# A minibinder against a helix and an exposed strand

How does a small protein grip a surface that is part acid, part grease and part bare backbone? Our target, a prolyl-tRNA synthetase associated domain-containing protein from a Candidatus Competibacteraceae bacterium, presents all three: a helix bearing both carboxylates and nonpolar groups, a strand edge beside it, and polar loops nearby.

Here is the target: MSITAQQLLAYLDEQQIAYQWYEHPAVFTVAEAQQHCAHIPGAHCKNLFLRNKKRAYWLVSLRNDAEVQLDSLGAELGAGRLGFASADRLHEILGVIPGAVTPLALINDHERRVRIALDQRLLDYEWVTFHPLVNTATVALAPADLLRFLQDLGYQVHLLEL

And here is the 78-residue starting binder: MKVYFNRLKNSPLHREIRRKLRMIRRSKDPEEKLRIIKKIIRRLKKEIKETGSERAKDLLAVFKLIRKIYENIIKREN

Here is the predicted structure of the unmutated complex.
């Protein structure tokens, strides 16, 4: 069971989380995000849904320009060797397609199978931007509000030093 | 590109839910959080029965997921 983008927005409203909502054509790549989303203020992120051999899952949100080395990331997270989780597992656990991976989808992880890590540099922005469960829209919200959203869902957030 | 900003809704329903969300945030006891979530769910079901509110239907779906979240947290801690 997963919620819709409109249901997520209703929840953000009740949590008194300010956000800006931007609609755009579907985005699957960083290049397409630059084409359709360049005017959206705030940090643009890459979001990785990863697993290790023991089927522990990680969602990792990084500033868009980060160089990703999975071996280094696995070592910092204490996860061992990391690889990308399948699209089927992404849909099962987070209720999103590839191209819509977002920490906001952790509301759908009701079995608490996923651990969350954020690039600590994201906390320095007035706004961070994420897809709201669909890749045809982007929301901008304050990093402190993202942390509050995650904490209210019971997550302990790992801050990455890159 | 379509852009909009959210607005605070301020009806008796929304004030009640927000008060309960603040109680959930301040609690350190997952079982207390779950009890409060169940009260929110009952209040939303009443609103839907009385008014048919689409917003209340949206919130109900979310709080049913949040109920599952805290049920699973409690299960793992026990």
């Amino acid at each position: 069971m997963s919620i819709t983008a409109q249901q997520l927005l209703a929840y953000l409203d009740e949590q008194q989380i300010a956000y800006q909502w931007y609609e755009h054509p579907a985005v699957f790549t960083v290049a397409e995000a630059q084409q359709h989303c360049a005017h959206i203020p705030g940090a643009h992120c890459k979001n990785l849904f990863l697993r290790n051999k023991k089927r522990a899952y990680w969602l990792v949100s990084l500033r868009n320009d980060a160089e990703v080395q999975l071996d280094s990331l696995g070592a910092e997270l204490g996860a061992g060797r990391l690889g990308f989780a399948s699209a089927d597992r992404l849909h099962e656990i987070l209720g999103v397609i590839p191209g819509a991976v977002t920490p906001l989808a952790l509301i759908n992880d009701h079995e608490r199978r996923v651990r969350i890590a954020l690039d600590q540099r994201l906390l320095d922005y007035e706004w961070v931007t994420f897809h709201p469960l669909v890749n045809t829209a982007t929301v901008a919200l304050a990093p402190a509000d993202l942390l509050r959203f995650l904490q209210d869902l019971g997550y302990q957030v790992h801050l990455l030093e890159l | 590109m379509k852009v909009y900003f959210n607005r605070l809704k301020n009806s008796p329903l929304h004030r009640e839910i927000r008060r309960k969300l603040r109680m959930i945030r301040r609690s350190k006891d997952p079982e207390e959080k779950l009890r409060i979530i169940k009260k929110i769910i009952r209040r939303l079901k009443k609103e839907i029965k009385e008014t048919g509110s689409e917003r209340a239907k949206d919130l109900l779906a979310v709080f049913k997921l949040i109920r599952k979240i805290y049920e699973n947290i409690i299960k793992r801690e026990n």

Every structure and outcome here is a model's prediction, presumably reasonable but never measured. All substitutions are in the binder. Each variant is built on and compared with the template, the best design so far, which changes only when a variant beats it.

## The middle of helix 3

We begin with A61S, at an alanine that only grazes target I3 and Q7. Relative to the template, predicted binding deteriorates sharply. No reliable pose emerges, and such light contacts do not explain why. Serine may weaken the helix itself.

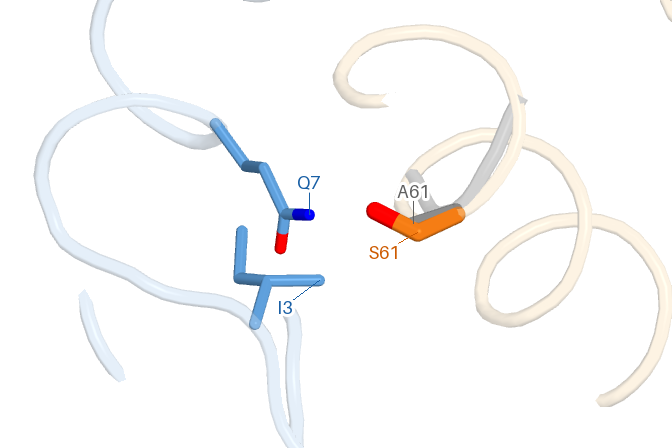
A61S overlaid on the template's pose near target I3 and Q7, with the old side chain gray, the new one orange and target residues blue. Each close-up shows one of several predicted models, with close polar atoms joined by dashes; the text counts only contacts that most of the models share.

Next is L59F, where the leucine rests against target A10 and E14. Applied to the template, it is predicted to disfavor binding strongly. The model cannot place the binder with confidence, perhaps because a rigid ring is too bulky this close to the target helix.

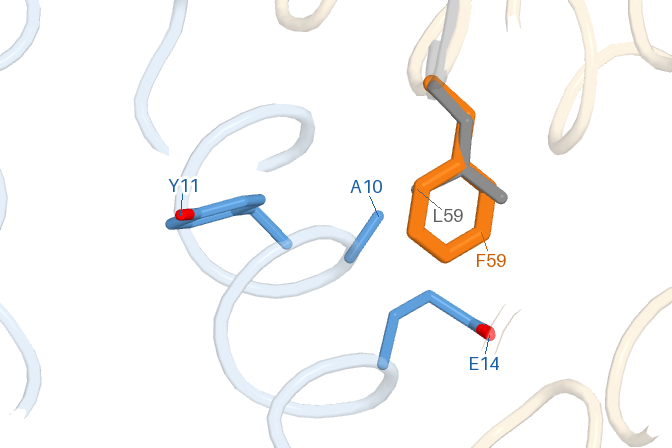
L59F overlaid on the template's pose, with target A10, Y11 and E14.

## The loop after the binder's strand

Binder N6 hydrogen-bonds to target D13 and the backbone of I17 and Y19, lies against A18 and Y19, and pairs its own backbone with Y19. The N6Q variant is expected to bind far less avidly than the template. It has no dependable pose. One extra methylene plausibly carries the amide past its partners.

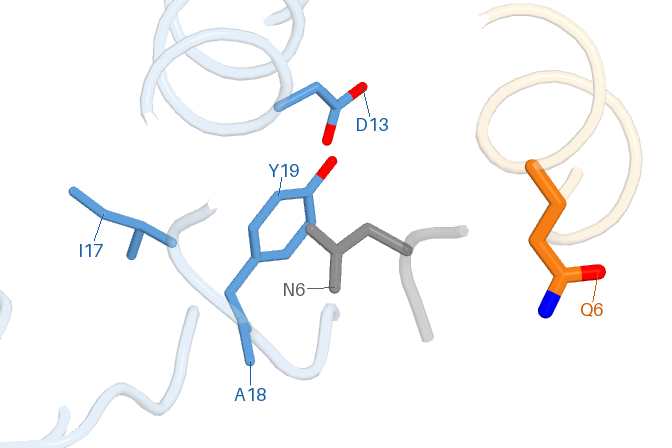
N6Q overlaid on the template's pose, with target D13, I17, A18 and Y19.

Now N6W joins I17H and R18N. In helix 1, I17 touches target E14, while R18 forms a salt bridge with E14 and contacts Q16. This variant is predicted to bind much less strongly. The histidine gains a hydrogen bond to E14, but the salt bridge goes, and the tryptophan touches only D13, giving up the asparagine's whole network. Those losses could explain the result, though we cannot apportion them.

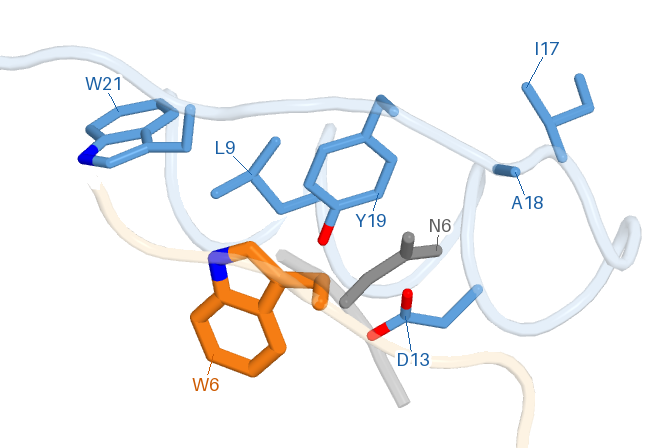
N6W among target L9, D13, I17, A18, Y19 and W21.

## Around target D13 and E14

Consider F5I, R55E and I69F together. F5 lies on target Q20, R55 touches A10 and makes salt bridges to D13 and E14, and I69 sits against H110 and R112. Assuming the binder acquires all three, the complex is expected to be far less stable. No convincing pose remains. A glutamate facing two carboxylates is one suspect among the three.

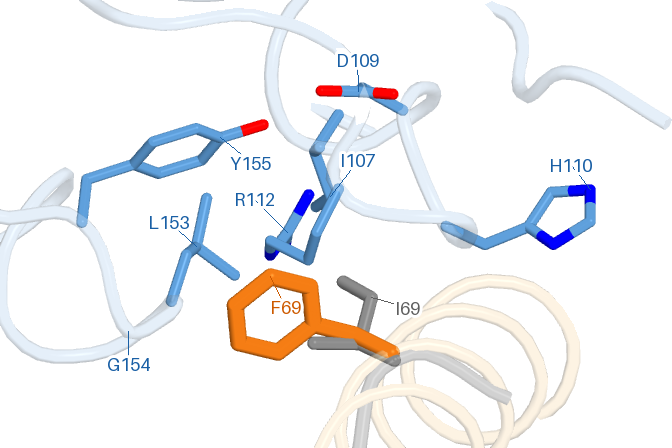
I69F overlaid on the template's pose, with target residues including I107, H110, R112 and L153.

The next variant combines I17M, L21F and R55D. I17 and L21 both lean on target E14, L21 also meets Q15, and R55 bridges the two acids. Predicted binding falls steeply, again without a trustworthy pose. Charge repulsion may contribute, as may crowding by the larger helix 1 residues.

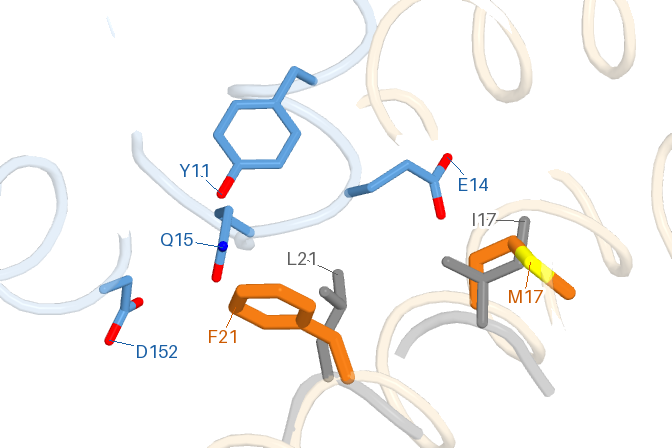
L21F and I17M overlaid on the template's pose, with target Y11, E14, Q15 and D152.

I17V by itself trims one carbon from that same residue against target E14. In the model, it favors binding, and this variant becomes the template. Valine keeps the E14 contact, while binder D58 gains a hydrogen bond to target Q6 and binder L65 reaches N108. The smaller side chain may let the helices settle differently.

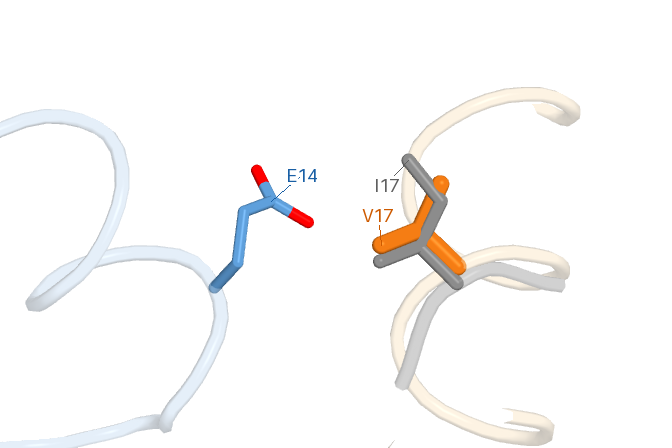
I17V beside target E14.

## The flanks of the interface

Binder L65 now lies among target M1, I107, N108 and H110. The L65Q variant is expected to bind much less avidly than the template. The model finds no secure pose, which suggests that a flexible amide is a poor replacement at this partly nonpolar spot.

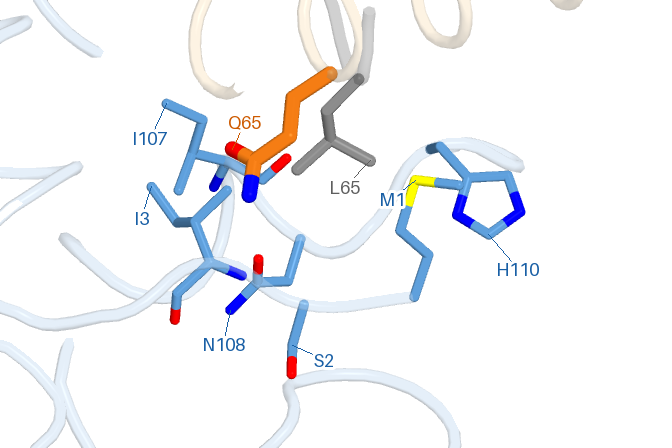
L65Q overlaid on the template's pose, with target M1, S2, I3, I107, N108 and H110.

Take Y4T, R18E and L21F. Y4 pairs with and lies against target W21; R18 engages D13, E14 and Q16; L21 touches E14 and Q15. The variant is predicted to bind far less strongly. Threonine preserves the W21 pairing, but the other two positions lose steady contact, the pose shifts, and binder N6 loses its backbone pairing with target Y19. Repulsion between the new glutamate and E14 could be responsible, as could the phenylalanine's bulk.

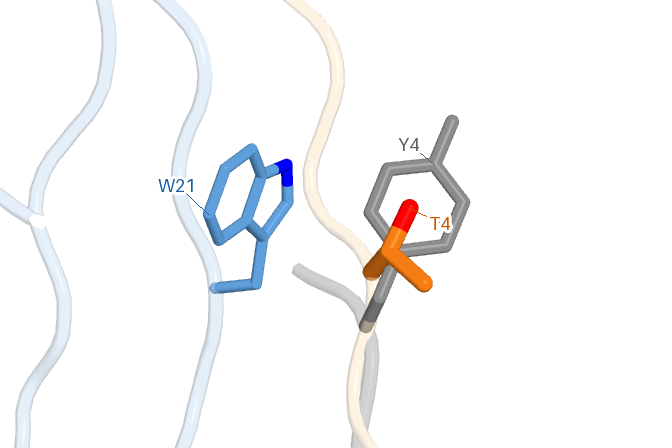
Y4T beside target W21.

N6H, R55L and I66T alter the loop's hydrogen-bond network, the salt bridge to target D13 and a contact with target Y11, respectively. With all three, the modelled complex is about as stable as before. Histidine lies along target D13 and Q16 through Y19, leucine just brushes A10, and threonine brushes Y11 and L153. Apparently neither the asparagine nor the arginine is indispensable, although the substitutions may offset one another.

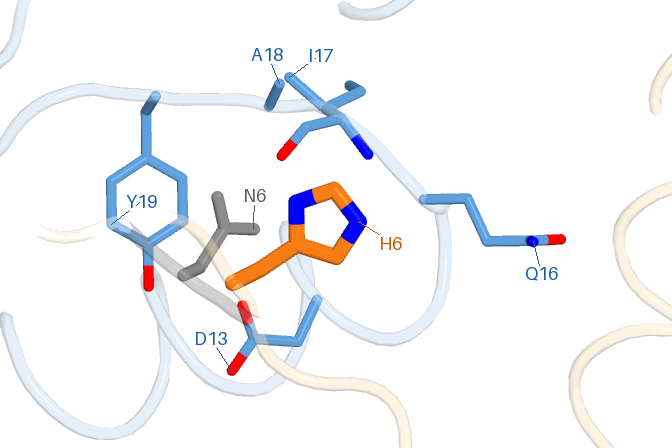
N6H alongside target D13, Q16, I17, A18 and Y19.

Then come Y4F, L59M and R76E. Y4 pairs with target W21, L59 rests on A10 and E14, and R76 hydrogen-bonds to the backbone of E111. Relative to the template, computed binding deteriorates greatly. The phenylalanine now meets target I107, the methionine meets Q151, and the glutamate has no lasting partner. Such different neighbors suggest a displaced binder, with no single substitution clearly to blame.

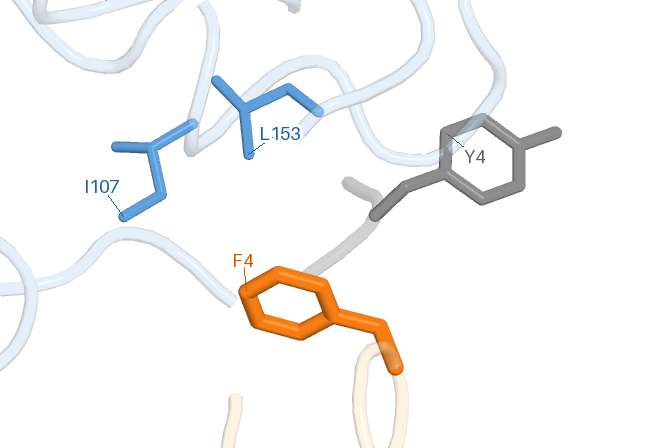
Y4F near target I107 and L153, with the template overlaid on the variant's pose.

## The target's amino terminus and neighboring patches

L65H replaces the leucine among target M1, I107, N108 and H110. Applied to the template, it is predicted to be roughly binding-neutral, so it is not kept. Histidine hydrogen-bonds to the backbone of target M1 and contacts S2 and I3, while binder N6 loses its bonds to target Y19. Gains and losses may cancel. Given glutamine's result, shape seems to matter here more than polarity alone.

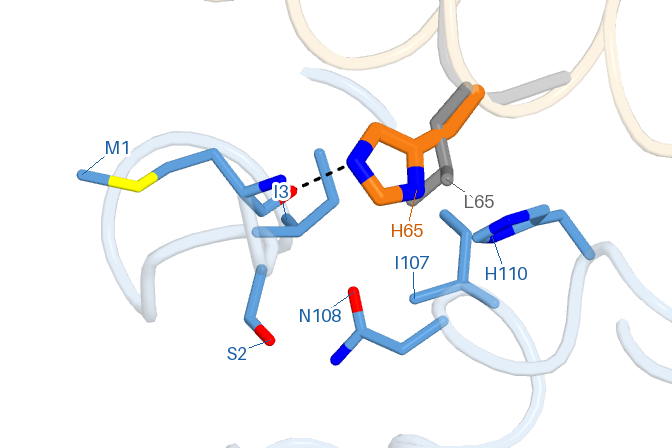
L65H with target M1, S2, I3, I107, N108 and H110.

K2E and R25E now accompany A61S. K2 skims target W21 through E23, and A61 skims I3 and Q7. R25 hydrogen-bonds to Q15 and forms a salt bridge with D152, despite lying against R148. This variant is expected to bind far less avidly, and it yields no credible pose. Both glutamates would face acids, but A61S alone was enough for a similar result on the earlier template.

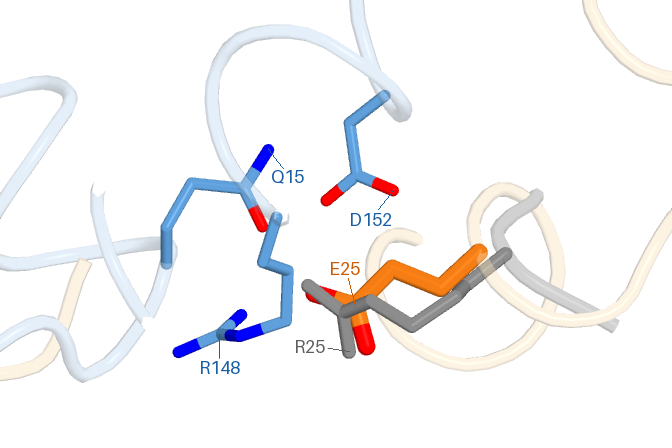
R25E overlaid on the template's pose, with target Q15, R148 and D152.

Next we have N6S, K9Y and L65H. N6 bonds to target D13, I17 and Y19, K9 has no steady partner, and L65 sits between target M1 and the I107 region. The variant is predicted to bind more strongly, and it becomes the template with all three substitutions. Serine keeps the Y19 hydrogen bonds, tyrosine grazes D13, and histidine again bonds to target M1. The backbone of binder R7 also gains a hydrogen bond to D13. Since L65H alone was neutral, the loop substitutions presumably contribute, separately or in concert with it.

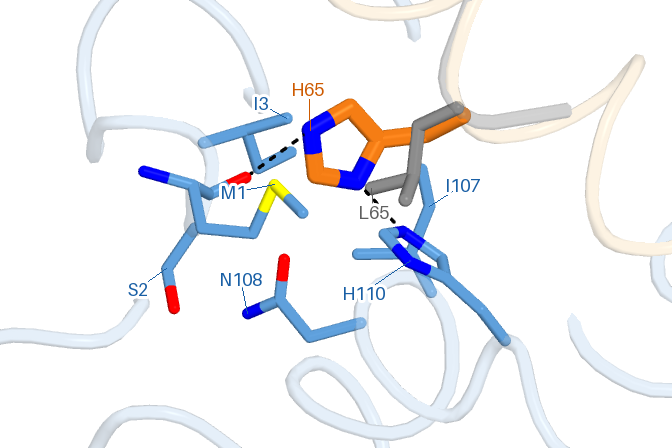
L65H in this triple variant, with target M1, S2, I3, I107, N108 and H110.

V62I adds a carbon to the valine nestled among target I3, Q7 and Y11. Assuming the binder acquires it, the modelled complex is less stable. Isoleucine keeps I3 and Y11 but trades Q7 for I107, and binder R76 stops resting on target R112. The space seems better sized for valine.

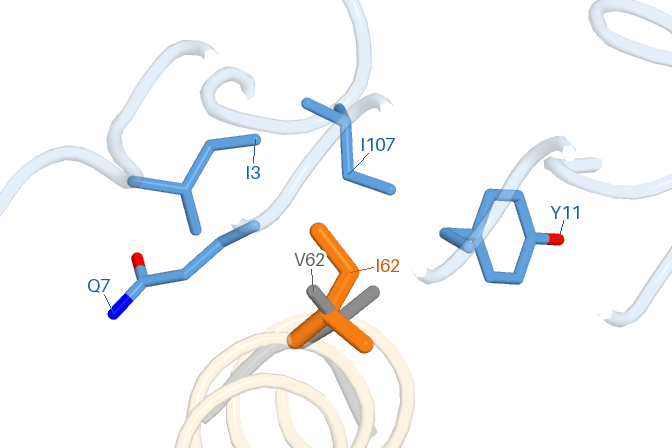
V62I among target I3, Q7, Y11 and I107.

Now take M1I, R55A and H65V. Binder M1 lies on target Y22 and H39, R55 engages A10 and D13, and H65 holds the target's first three residues. Predicted binding persists essentially unchanged, and the template stays. Isoleucine keeps both contacts, alanine has none, and valine touches its neighbors only lightly. Once more, the salt bridge from position 55 looks optional.

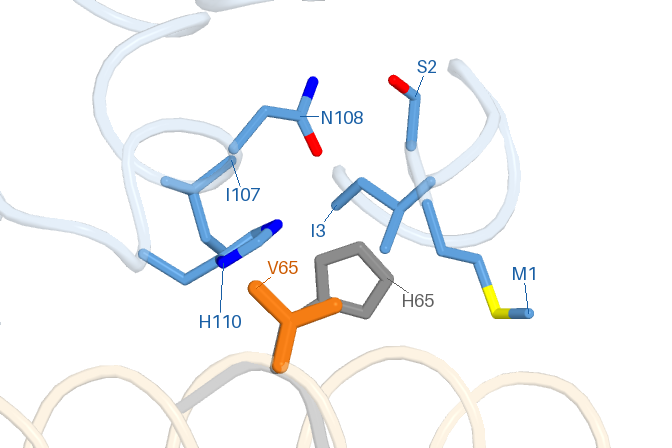
H65V with target M1, S2, I3, I107, N108 and H110.

## Along helix 3 to its tip

F63A removes a ring that lies against target Y11. Applied to the template, it is about neutral for predicted binding and is not carried forward. Alanine makes no steady contact, but small contacts appear elsewhere. Binder V62 and I66 may cover Y11 well enough.

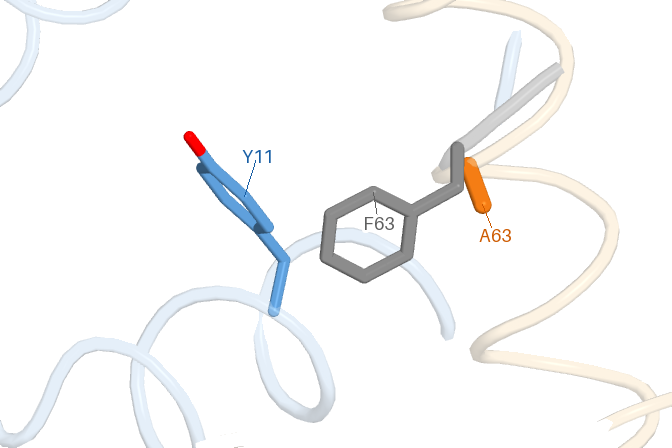
F63A beside target Y11.

R76 hydrogen-bonds to the backbone of target E111 and R112 and rests against R112. The R76P variant is expected to bind about as well as the template, which we keep. Proline makes none of those contacts. They are presumably peripheral, and so near the chain's end a proline has little helix to disrupt.

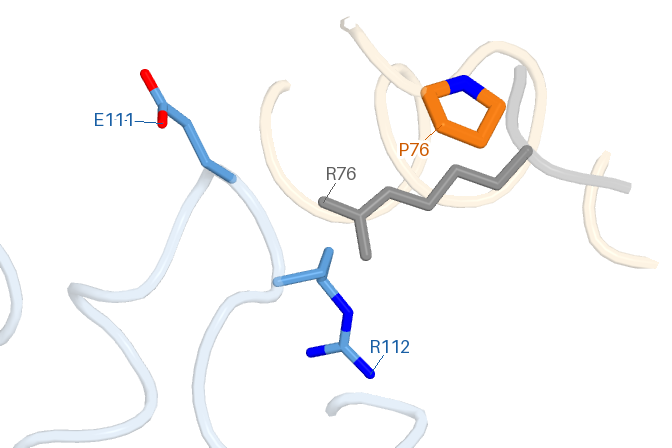
R76P near target E111 and R112.

One turn back, N72 hydrogen-bonds to the backbone of target H110. The N72D variant is predicted to bind much less strongly. Aspartate finds no stable partner, binder I69 leaves target H110 and R112, and binder R25 loses its salt bridge to D152. A likely reason is that the amide donates to a backbone carbonyl, which a carboxylate cannot do.

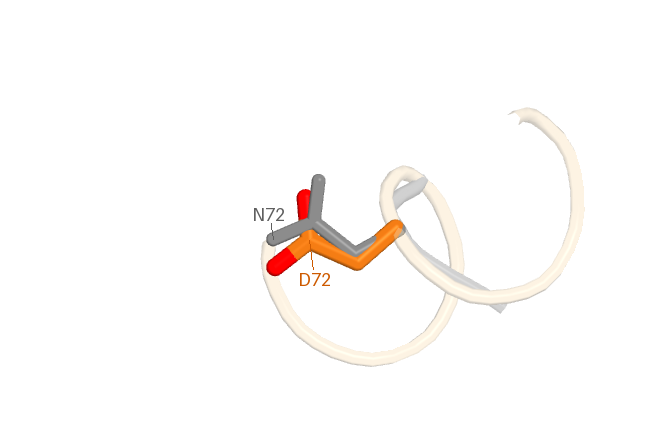
N72D with the template overlaid on the variant's pose and no target residue near enough to draw.

## What this target wants

The best design carries N6S, K9Y, I17V and L65H. It is predicted to bind far better than the start, with a confidently modelled interface.

Its sequence is: MKVYFSRLYNSPLHREVRRKLRMIRRSKDPEEKLRIIKKIIRRLKKEIKETGSERAKDLLAVFKHIRKIYENIIKREN

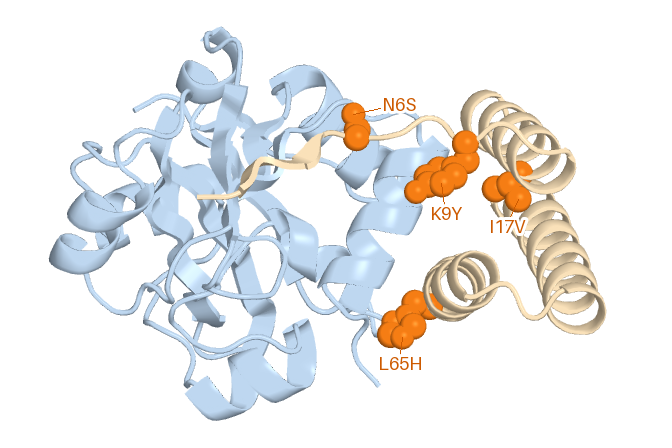
The whole final complex, with the target pale blue, the binder pale orange and the side chains that differ from the start as orange spheres.

The predictions favor a binder whose positions 2, 4 and 6 pair their backbones with target E23, W21 and Y19. Serine suits position 6, at least alongside Y9 and H65. Against the target helix, they favor modest nonpolar side chains: valine at 17 and 62, leucine at 59 and alanine at 61. Position 65 accepts leucine or histidine, and valine in combination, while position 72 appears to need its hydrogen-bond donor. The side chains at 55, 63 and 76 seem more dispensable than their contacts suggest.

The predictions argue against extra bulk at 59 and 62, serine at 61, glutamine at 6 or 65, and aspartate at 72. More tentatively, they discourage phenylalanine at 21 and acids at 18, 25 or 55, which appear only in combinations. Those acids would face target D13, E14 or D152, and every variant introducing one is predicted to bind far less well.